# Fitting a nanobody to a copper oxidase

This site on a copper oxidase from Micrococcaceae mixes small nonpolar side chains with carboxylates, an amide and exposed peptide backbone. A binder must cover the hydrocarbon while supplying partners for the polar groups that it takes out of water. The binder here is a nanobody, and residues are numbered sequentially along each chain rather than by an antibody scheme.

Target sequence: MAWWWETEHAGFRLGFTSRAQGNLALHVGEGNDAAANRARLAARLGLATGQLRFLNQVHSAEVVDASEADPVTVHTGDAWISPDGSHPLAIMVADCLPVLLTAQRADGTPLTAAAHAGRPGLIAGILENTVAQLRRYSAVEITAWIGPGACGDCYEVPQKMHDELTGDRPALSSTTRWGTPALDLRAQAAVVLQAAGVAVVDVPGCTIEAPQLFSHRRSQRTGEPEGRLAGIITPVG

Starting nanobody: QVQLVETGGGLVQPGGSLRLSCTASGFTSNAYLQTWYRQAPGKQRELVAVIRSNDSSTNYTDSVRGRFTISRDNTKNMVYLQMNSLKPEDTAVYYCNVFSGYSWGQGTQVTVSS

Predicted structure:
Amino acid sequence: MAWWWETEHAGFRLGFTSRAQGNLALHVGEGNDAAANRARLAARLGLATGQLRFLNQVHSAEVVDASEADPVTVHTGDAWISPDGSHPLAIMVADCLPVLLTAQRADGTPLTAAAHAGRPGLIAGILENTVAQLRRYSAVEITAWIGPGACGDCYEVPQKMHDELTGDRPALSSTTRWGTPALDLRAQAAVVLQAAGVAVVDVPGCTIEAPQLFSHRRSQRTGEPEGRLAGIITPVG
Amino acid sequence: QVQLVETGGGLVQPGGSLRLSCTASGFTSNAYLQTWYRQAPGKQRELVAVIRSNDSSTNYTDSVRGRFTISRDNTKNMVYLQMNSLKPEDTAVYYCNVFSGYSWGQGTQVTVSS
Repeated sequence: MAWWWETEHAGFRLGFTSRAQGNLALHVGEGNDAAANRARLAARLGLATGQLRFLNQVHSAEVVDASEADPVTVHTGDAWISPDGSHPLAIMVADCLPVLLTAQRADGTPLTAAAHAGRPGLIAGILENTVAQLRRYSAVEITAWIGPGACGDCYEVPQKMHDELTGDRPALSSTTRWGTPALDLRAQAAVVLQAAGVAVVDVPGCTIEAPQLFSHRRSQRTGEPEGRLAGIITPVG
Repeated sequence: QVQLVETGGGLVQPGGSLRLSCTASGFTSNAYLQTWYRQAPGKQRELVAVIRSNDSSTNYTDSVRGRFTISRDNTKNMVYLQMNSLKPEDTAVYYCNVFSGYSWGQGTQVTVSS
């Protein structure tokens, strides 16, 4: 069962799932077996069912602190932080960007985060807020992995939206390969993180084009069943 | 770890021009996006210009549009920022960057003053 991409970094396992792990969203898809898919995913990671933490994602700029969050309640927000790096974290996407972050304090102790950066959340500052929360916990070195999402060649938007959003965001402006206005969420996420002093790693992949990935836009266009993939960061071991 | 080196800064009078250069030492970037940023004293580092590798399309922040031009020379692995009609508010340390895997360089100081 191949993930789209995975690595180990600084004692953490990072990864982005594919369709091979099935739909992970409890409220998406017909005949949905997302609870079973989540249980299998957790077991593969050596985690108890429910230990991998998901959010009620609403495309906001809200960051939830896993160390303060009740472990059995589904919290509303669009990013996690783990101030000691101990919490297994998940962010679901199907075109929006999943961003995984590791960080260190000056003494080398770790922090982790995971953020859901769709168009509204990216514009509202979800990535800036996530980095700011890591800094409030004394992070000094931060690395982010930007995973698969809708690419700037495919993510068509209305001309009015393009003009409103790109005037002060030069990296966000793009054109689809068929000549219509588009947004490049990946480029914008990269420049936002770099401006905040974060080292950025590109994990390429277009969810709209790659059949191995879930895409909301492709599902709406083709009628294929909807689903969500996840970006995951968890301690090794 | 690839190092970025910015050169070409200096002191110029308002209305003057400078050309900044950026090299990546070490291993070749597979950069999707190449960028220039600037940081004035006491301010956050801000994006100035971008160029995409795949189609060489460019874009700029509004305050420099029409005055600055980003370009690159792929044979020399160089990125440039041509700065014309310089104003005192352009005074800053200028930094280049590339998408994925690079640390910031030391930057190059641009000072626009009578």

At the start, the binder's CDR1 lies against target Asp184 and Ala187, and CDR2 meets the stretch from Pro170 to Ser173. CDR3 reaches target Ala190, Gln194 and Val200, and framework residues also join the interface. All structures and outcomes are computed, and none has been confirmed by experiment. Each trial mutates the best design so far, called the incumbent.

## Trial 1: Y102T

With Y102T, predicted affinity rises. Neither tyrosine nor threonine at this CDR3 position touches the target consistently, so the contacts do not explain the gain. The mutation is carried forward.

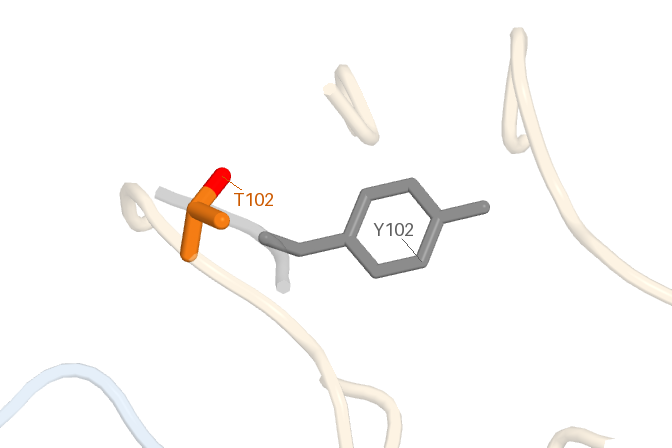
Y102T, with no target residue near enough to draw; close-ups show old side chains in gray, new ones in orange and target residues in blue. Throughout, dashed lines are the polar contacts of just the one model drawn; the text goes by what most predictions agree on, which may be fewer bonds.

## Trial 2: G101A

G101A ranks lower than the incumbent. In CDR3, Gly101 grazes target Gln194, Ala199 and Val200, while alanine grazes Val198 and Ala199. Hydrogen bonds disappear nearby, from the binder's Phe99 backbone to target Gln194 and from its Ser100 to the backbone of target Asp202. In this version of the loop, the added methyl group may displace its neighbours. Glycine stays.

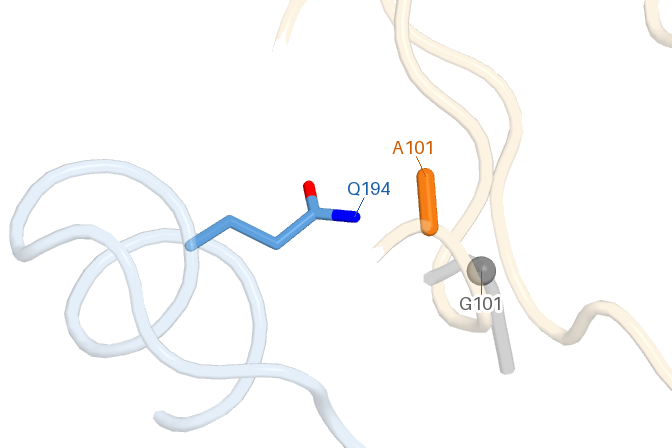
G101A beside target Gln194.

## Trial 3: S100P

S100P outperforms the incumbent in silico. The CDR3 serine hydrogen-bonds to the backbone of target Asp202, whereas proline only brushes Val200 and Asp202. Elsewhere, binder Tyr37 gains a hydrogen bond to the backbone of target Val191, and binder Val50 shifts from target Ala171 to Pro170. Binder Tyr32 stops packing against target Asp184, and binder Asn54 loses its bond to target Asp153.

Proline restricts backbone rotation, so a loop held in a suitable shape may repay these losses. This variant becomes the incumbent.

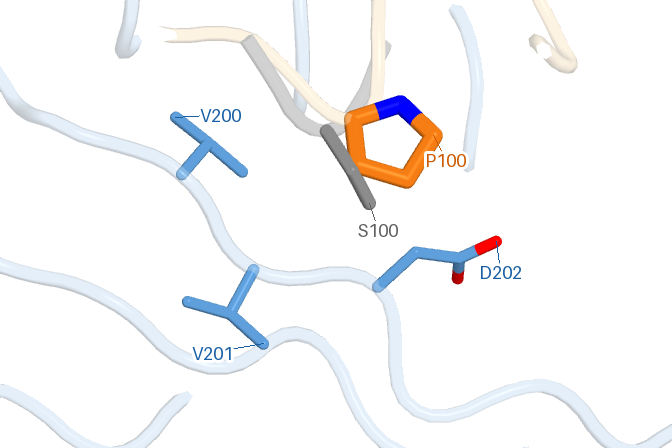
S100P with target Val200, Val201 and Asp202.

## Trial 4: L33P

L33P is strongly disfavored by the calculation. Leu33 in CDR1 rests against target Ala187, and the proline variant cannot be placed reliably on the target. Proline both shortens the nonpolar reach and removes a backbone NH, and either could matter. Leucine is retained.

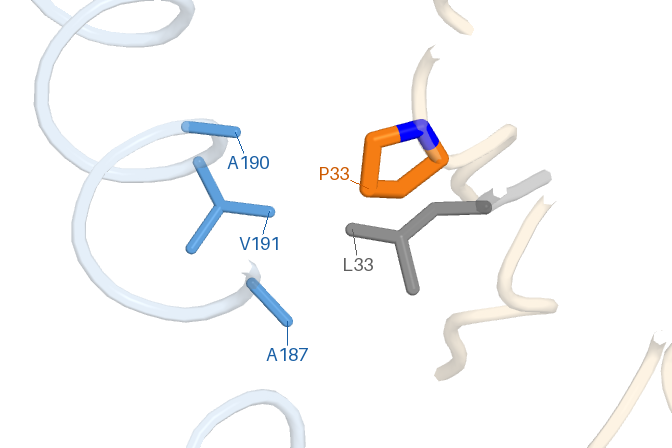
L33P with target Ala187, Ala190 and Val191.

## Trial 5: L33F/N54A/P100V

Predicted affinity falls sharply with L33F/N54A/P100V. In the incumbent, Leu33 covers target Ala187, Asn54 in CDR2 skims target Asp153, and Pro100 lightly meets target Val200 and Asp202. The variant has no dependable binding geometry. A bulkier CDR1 side chain or a looser CDR3 could be responsible, but the effects cannot be separated, and the set is discarded.

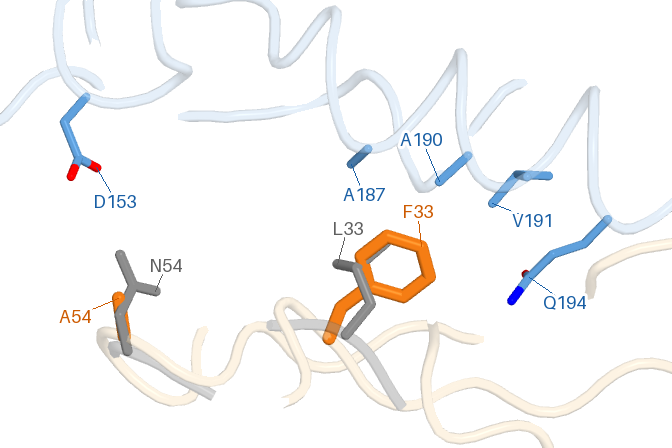
L33F and N54A with target Asp153, Ala187, Ala190, Val191 and Gln194.

## Trial 6: T35K/R52N/N59W

T35K/R52N/N59W ranks far lower. Thr35 in CDR1 lies at the edge of target Val191. In CDR2, Arg52 forms a salt bridge with target Asp184, and Asn59 hydrogen-bonds to target Ser173 and the Pro170 backbone. The mutations put a charge near hydrocarbon, remove the bridging cation and replace a small amide with an indole. Any of these might hurt, but the variant's placement is too uncertain to tell. The incumbent stands.

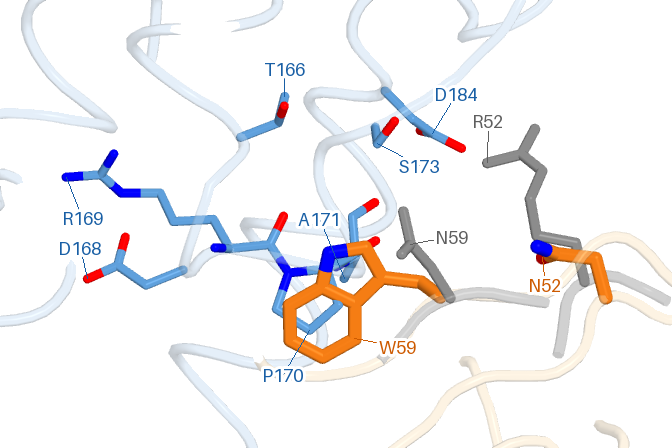
R52N and N59W laid onto the earlier design's pose, with target residues including Pro170, Ser173 and Asp184.

## Trial 7: V98S

V98S leaves predicted affinity about unchanged. This CDR3 residue hydrogen-bonds to target Gln194 through its backbone, and serine does the same, which probably explains the tolerance. Binder Val50 gains contact with target Ala171, while binder Leu33 loses contact with target Ala187. The incumbent keeps valine.

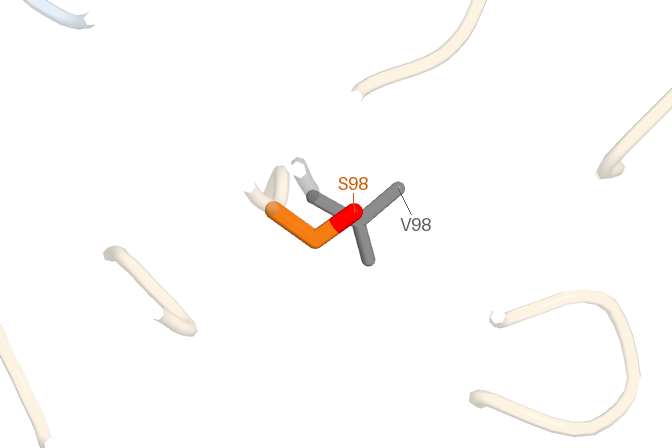
V98S, with no target residue close enough to be drawn.

## Trial 8: Y32G/F99R/G101H

Y32G/F99R/G101H underperforms by a wide margin in silico. Tyr32 in CDR1 hydrogen-bonds to target Asp184 and leans on Arg186 and Ala187. In CDR3, Phe99 nestles among target Ile146, Ala190, Val200 and Asp202, while Gly101 makes only glancing contact. No trustworthy complex emerges for the variant. Removing the aromatic rings and bringing a cation to a largely nonpolar patch are plausible costs, though neither is isolated here. None of the mutations is kept.

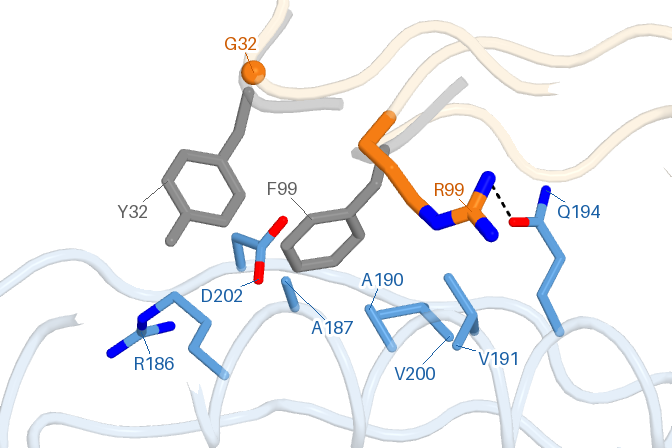
F99R and Y32G with target residues including Arg186, Ala187, Ala190 and Val200.

## Trial 9: A31P/R52K/G101A

The A31P/R52K/G101A variant is predicted to bind more tightly. Lys52 preserves the salt bridge to target Asp184 and adds hydrogen bonds to the backbone of target Ala171 and Ser173, which arginine makes in the starting design but not in the incumbent. Position 31 in CDR1 has no lasting contact before or after, and Ala101, like glycine, only skims target Gln194 and Val200. Binder Tyr32 and Thr102 gain packing against target Asp184 and Ala199, respectively, while binder Tyr37 loses its bond to the target's Val191 backbone.

Lysine's compact ammonium group may fit well between carboxylate and carbonyls, but no single mutation can claim the gain. G101A, disfavored alone, may be offset by its companions or better tolerated beside Pro100. All three mutations pass into the incumbent.

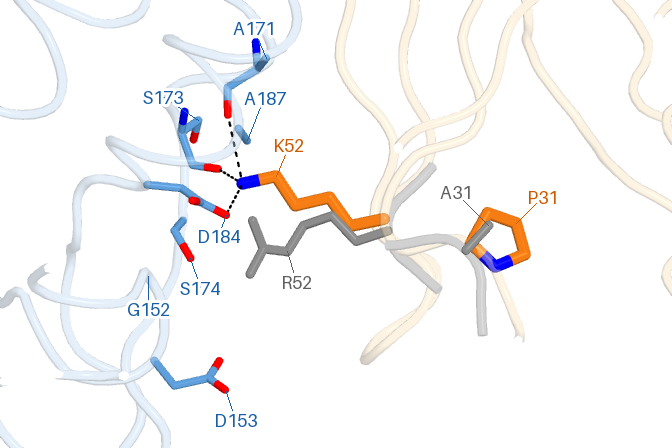
R52K and A31P with target residues including Ala171, Ser173 and Asp184.

## Trial 10: V50Y/N59F/A101F

The calculation heavily disfavors V50Y/N59F/A101F. Val50 and Asn59 in CDR2 both sit against target Pro170, with Asn59 also bonding to its backbone, and Ala101 lies just within reach of target Gln194 and Val200. The variant finds no convincing position on the target. The larger rings may crowd the interface, and phenylalanine cannot replace the amide's hydrogen bond. The set is dropped.

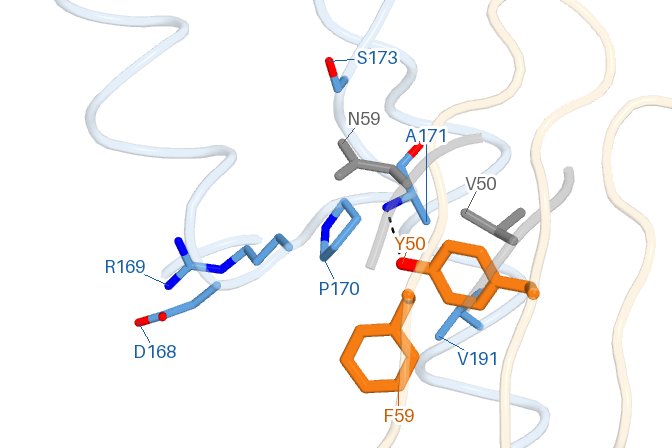
V50Y and N59F with target residues including Pro170, Ala171, Ser173 and Val191.

## Trial 11: V50D

V50D sends predicted affinity steeply down. Valine offers a hydrocarbon surface to the ring of target Pro170, and with aspartate the modelled complex becomes unreliable. A likely cause is the cost of stripping water from a carboxylate against a nonpolar partner. Valine remains.

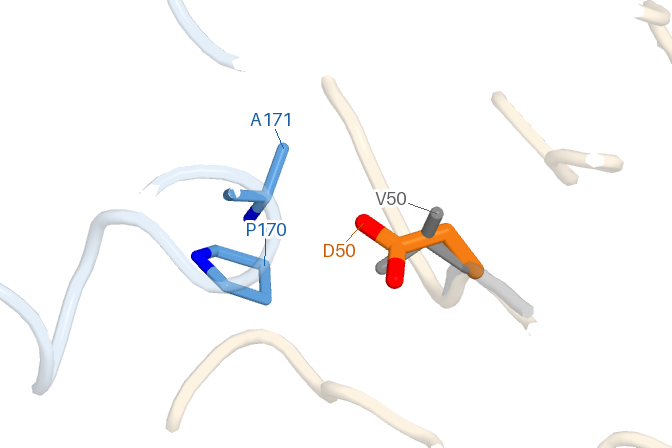
V50D laid onto the earlier design's pose, beside target Pro170 and Ala171.

## Trial 12: N59F

On its own, N59F ranks far below the incumbent. Phenylalanine lies against target Pro170 and Ser173, but the hydrogen bond to the Pro170 backbone is gone. Binder Thr61 gains contact with target Pro170, and binder Asp62 forms a backbone hydrogen bond with target Gly167. Meanwhile, binder Lys52 and Phe99 lose packing against target Asp184 and Ile146, respectively. The new contacts apparently cannot repay the lost amide bond and the disturbance elsewhere, and asparagine is kept.

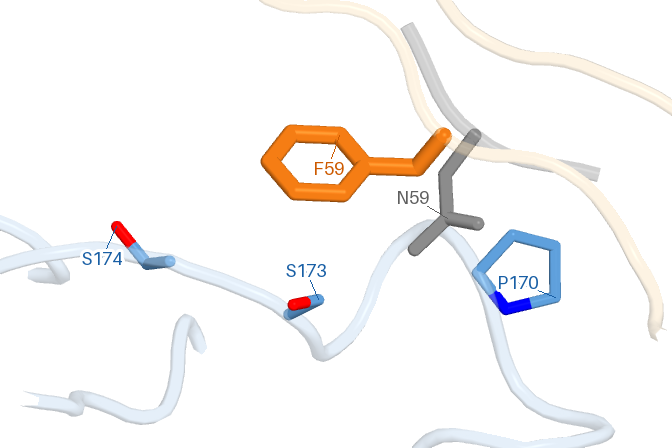
N59F with target Pro170, Ser173 and Ser174.

## Trial 13: L33E

The L33E variant is predicted to bind much more weakly. Glutamate still reaches target Ala187, and binder Tyr32 gains contact with target Arg186. Packing is lost between binder Lys52 and target Asp184, and between binder Asp62 and target Gly167. An alanine methyl group offers a carboxylate nothing in exchange for lost water, so the contact probably survives with unsuitable chemistry. Leucine stays.

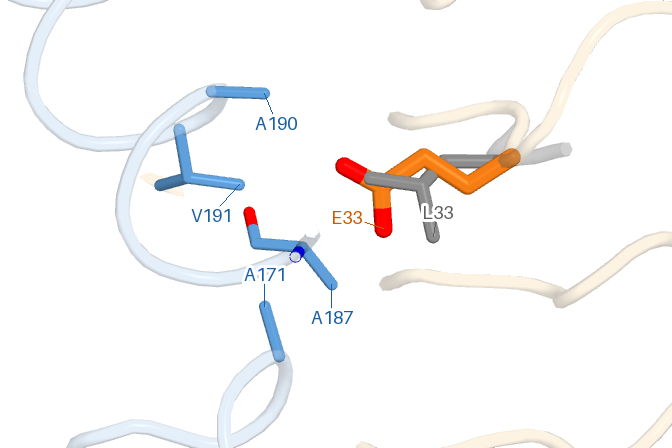
L33E with target Ala171, Ala187, Ala190 and Val191.

## Trial 14: F99L

F99L underperforms in silico. Leucine keeps contact with target Ala190 and Val200 but trades Ile146 and Asp202 for Val191 and Gln194. Binder Tyr32 leaves target Asp184 for Asp202, giving up its hydrogen bond, and binder Leu33 parts from target Ala187. Although binder Tyr37 and Val50 gain some packing, the pattern suggests that the ring's longer reach helps seat CDR1 as well as CDR3. Phenylalanine is retained.

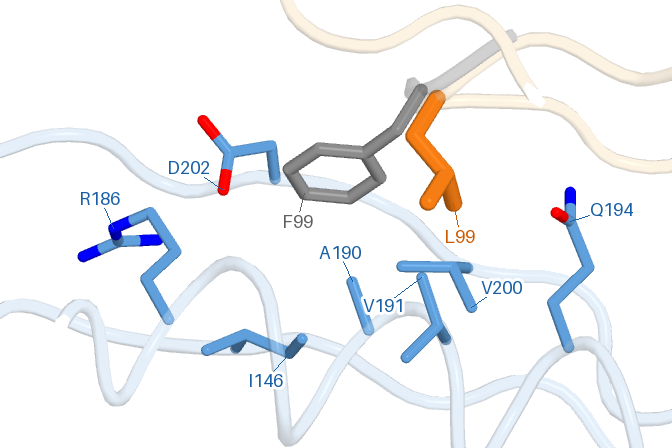
F99L with target residues including Ile146, Ala190, Val200 and Asp202.

## The final design: A31P/R52K/S100P/G101A/Y102T

The best design is the incumbent from trial 9, which ranks far higher than the starting nanobody and has a confidently predicted interface.

Final sequence: QVQLVETGGGLVQPGGSLRLSCTASGFTSNPYLQTWYRQAPGKQRELVAVIKSNDSSTNYTDSVRGRFTISRDNTKNMVYLQMNSLKPEDTAVYYCNVFPATSWGQGTQVTVSS

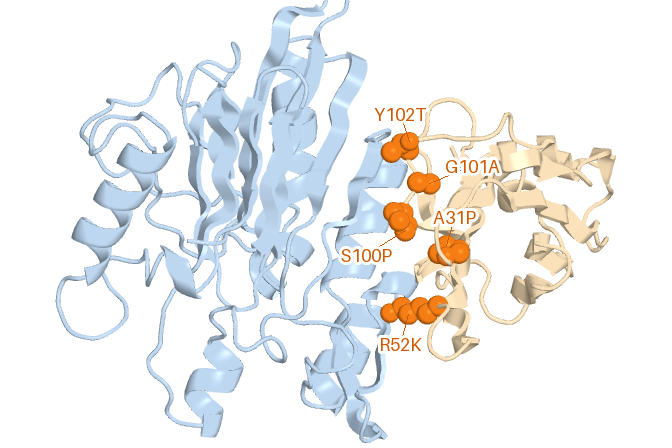
The final complex, with the target in pale blue, the binder in pale orange and side chains that differ from the start as orange spheres.

## What this target wants from a binder

The predictions favor nonpolar side chains of matched size over the target's hydrocarbon: binder Leu33 on Ala187, binder Val50 on Pro170, and the ring of binder Phe99 among Ile146, Ala190 and Val200.

They also favor specific polar partners. Binder Lys52 pairs with target Asp184 and the backbone of Ala171 and Ser173, binder Tyr32 bonds to Asp184, and binder Asn59 bonds to the Pro170 backbone. Target Gln194 is held by the binder's Val98 backbone and by framework Tyr37 and Trp104, although these framework residues are untested by mutation. In CDR3, proline at 100 and threonine at 102 are favored despite modest direct contact.

The calculations disfavor carboxylates at binder positions 33 and 50, proline at 33, phenylalanine in place of the amide at 59, and a smaller aliphatic side chain such as leucine in place of the ring at 99.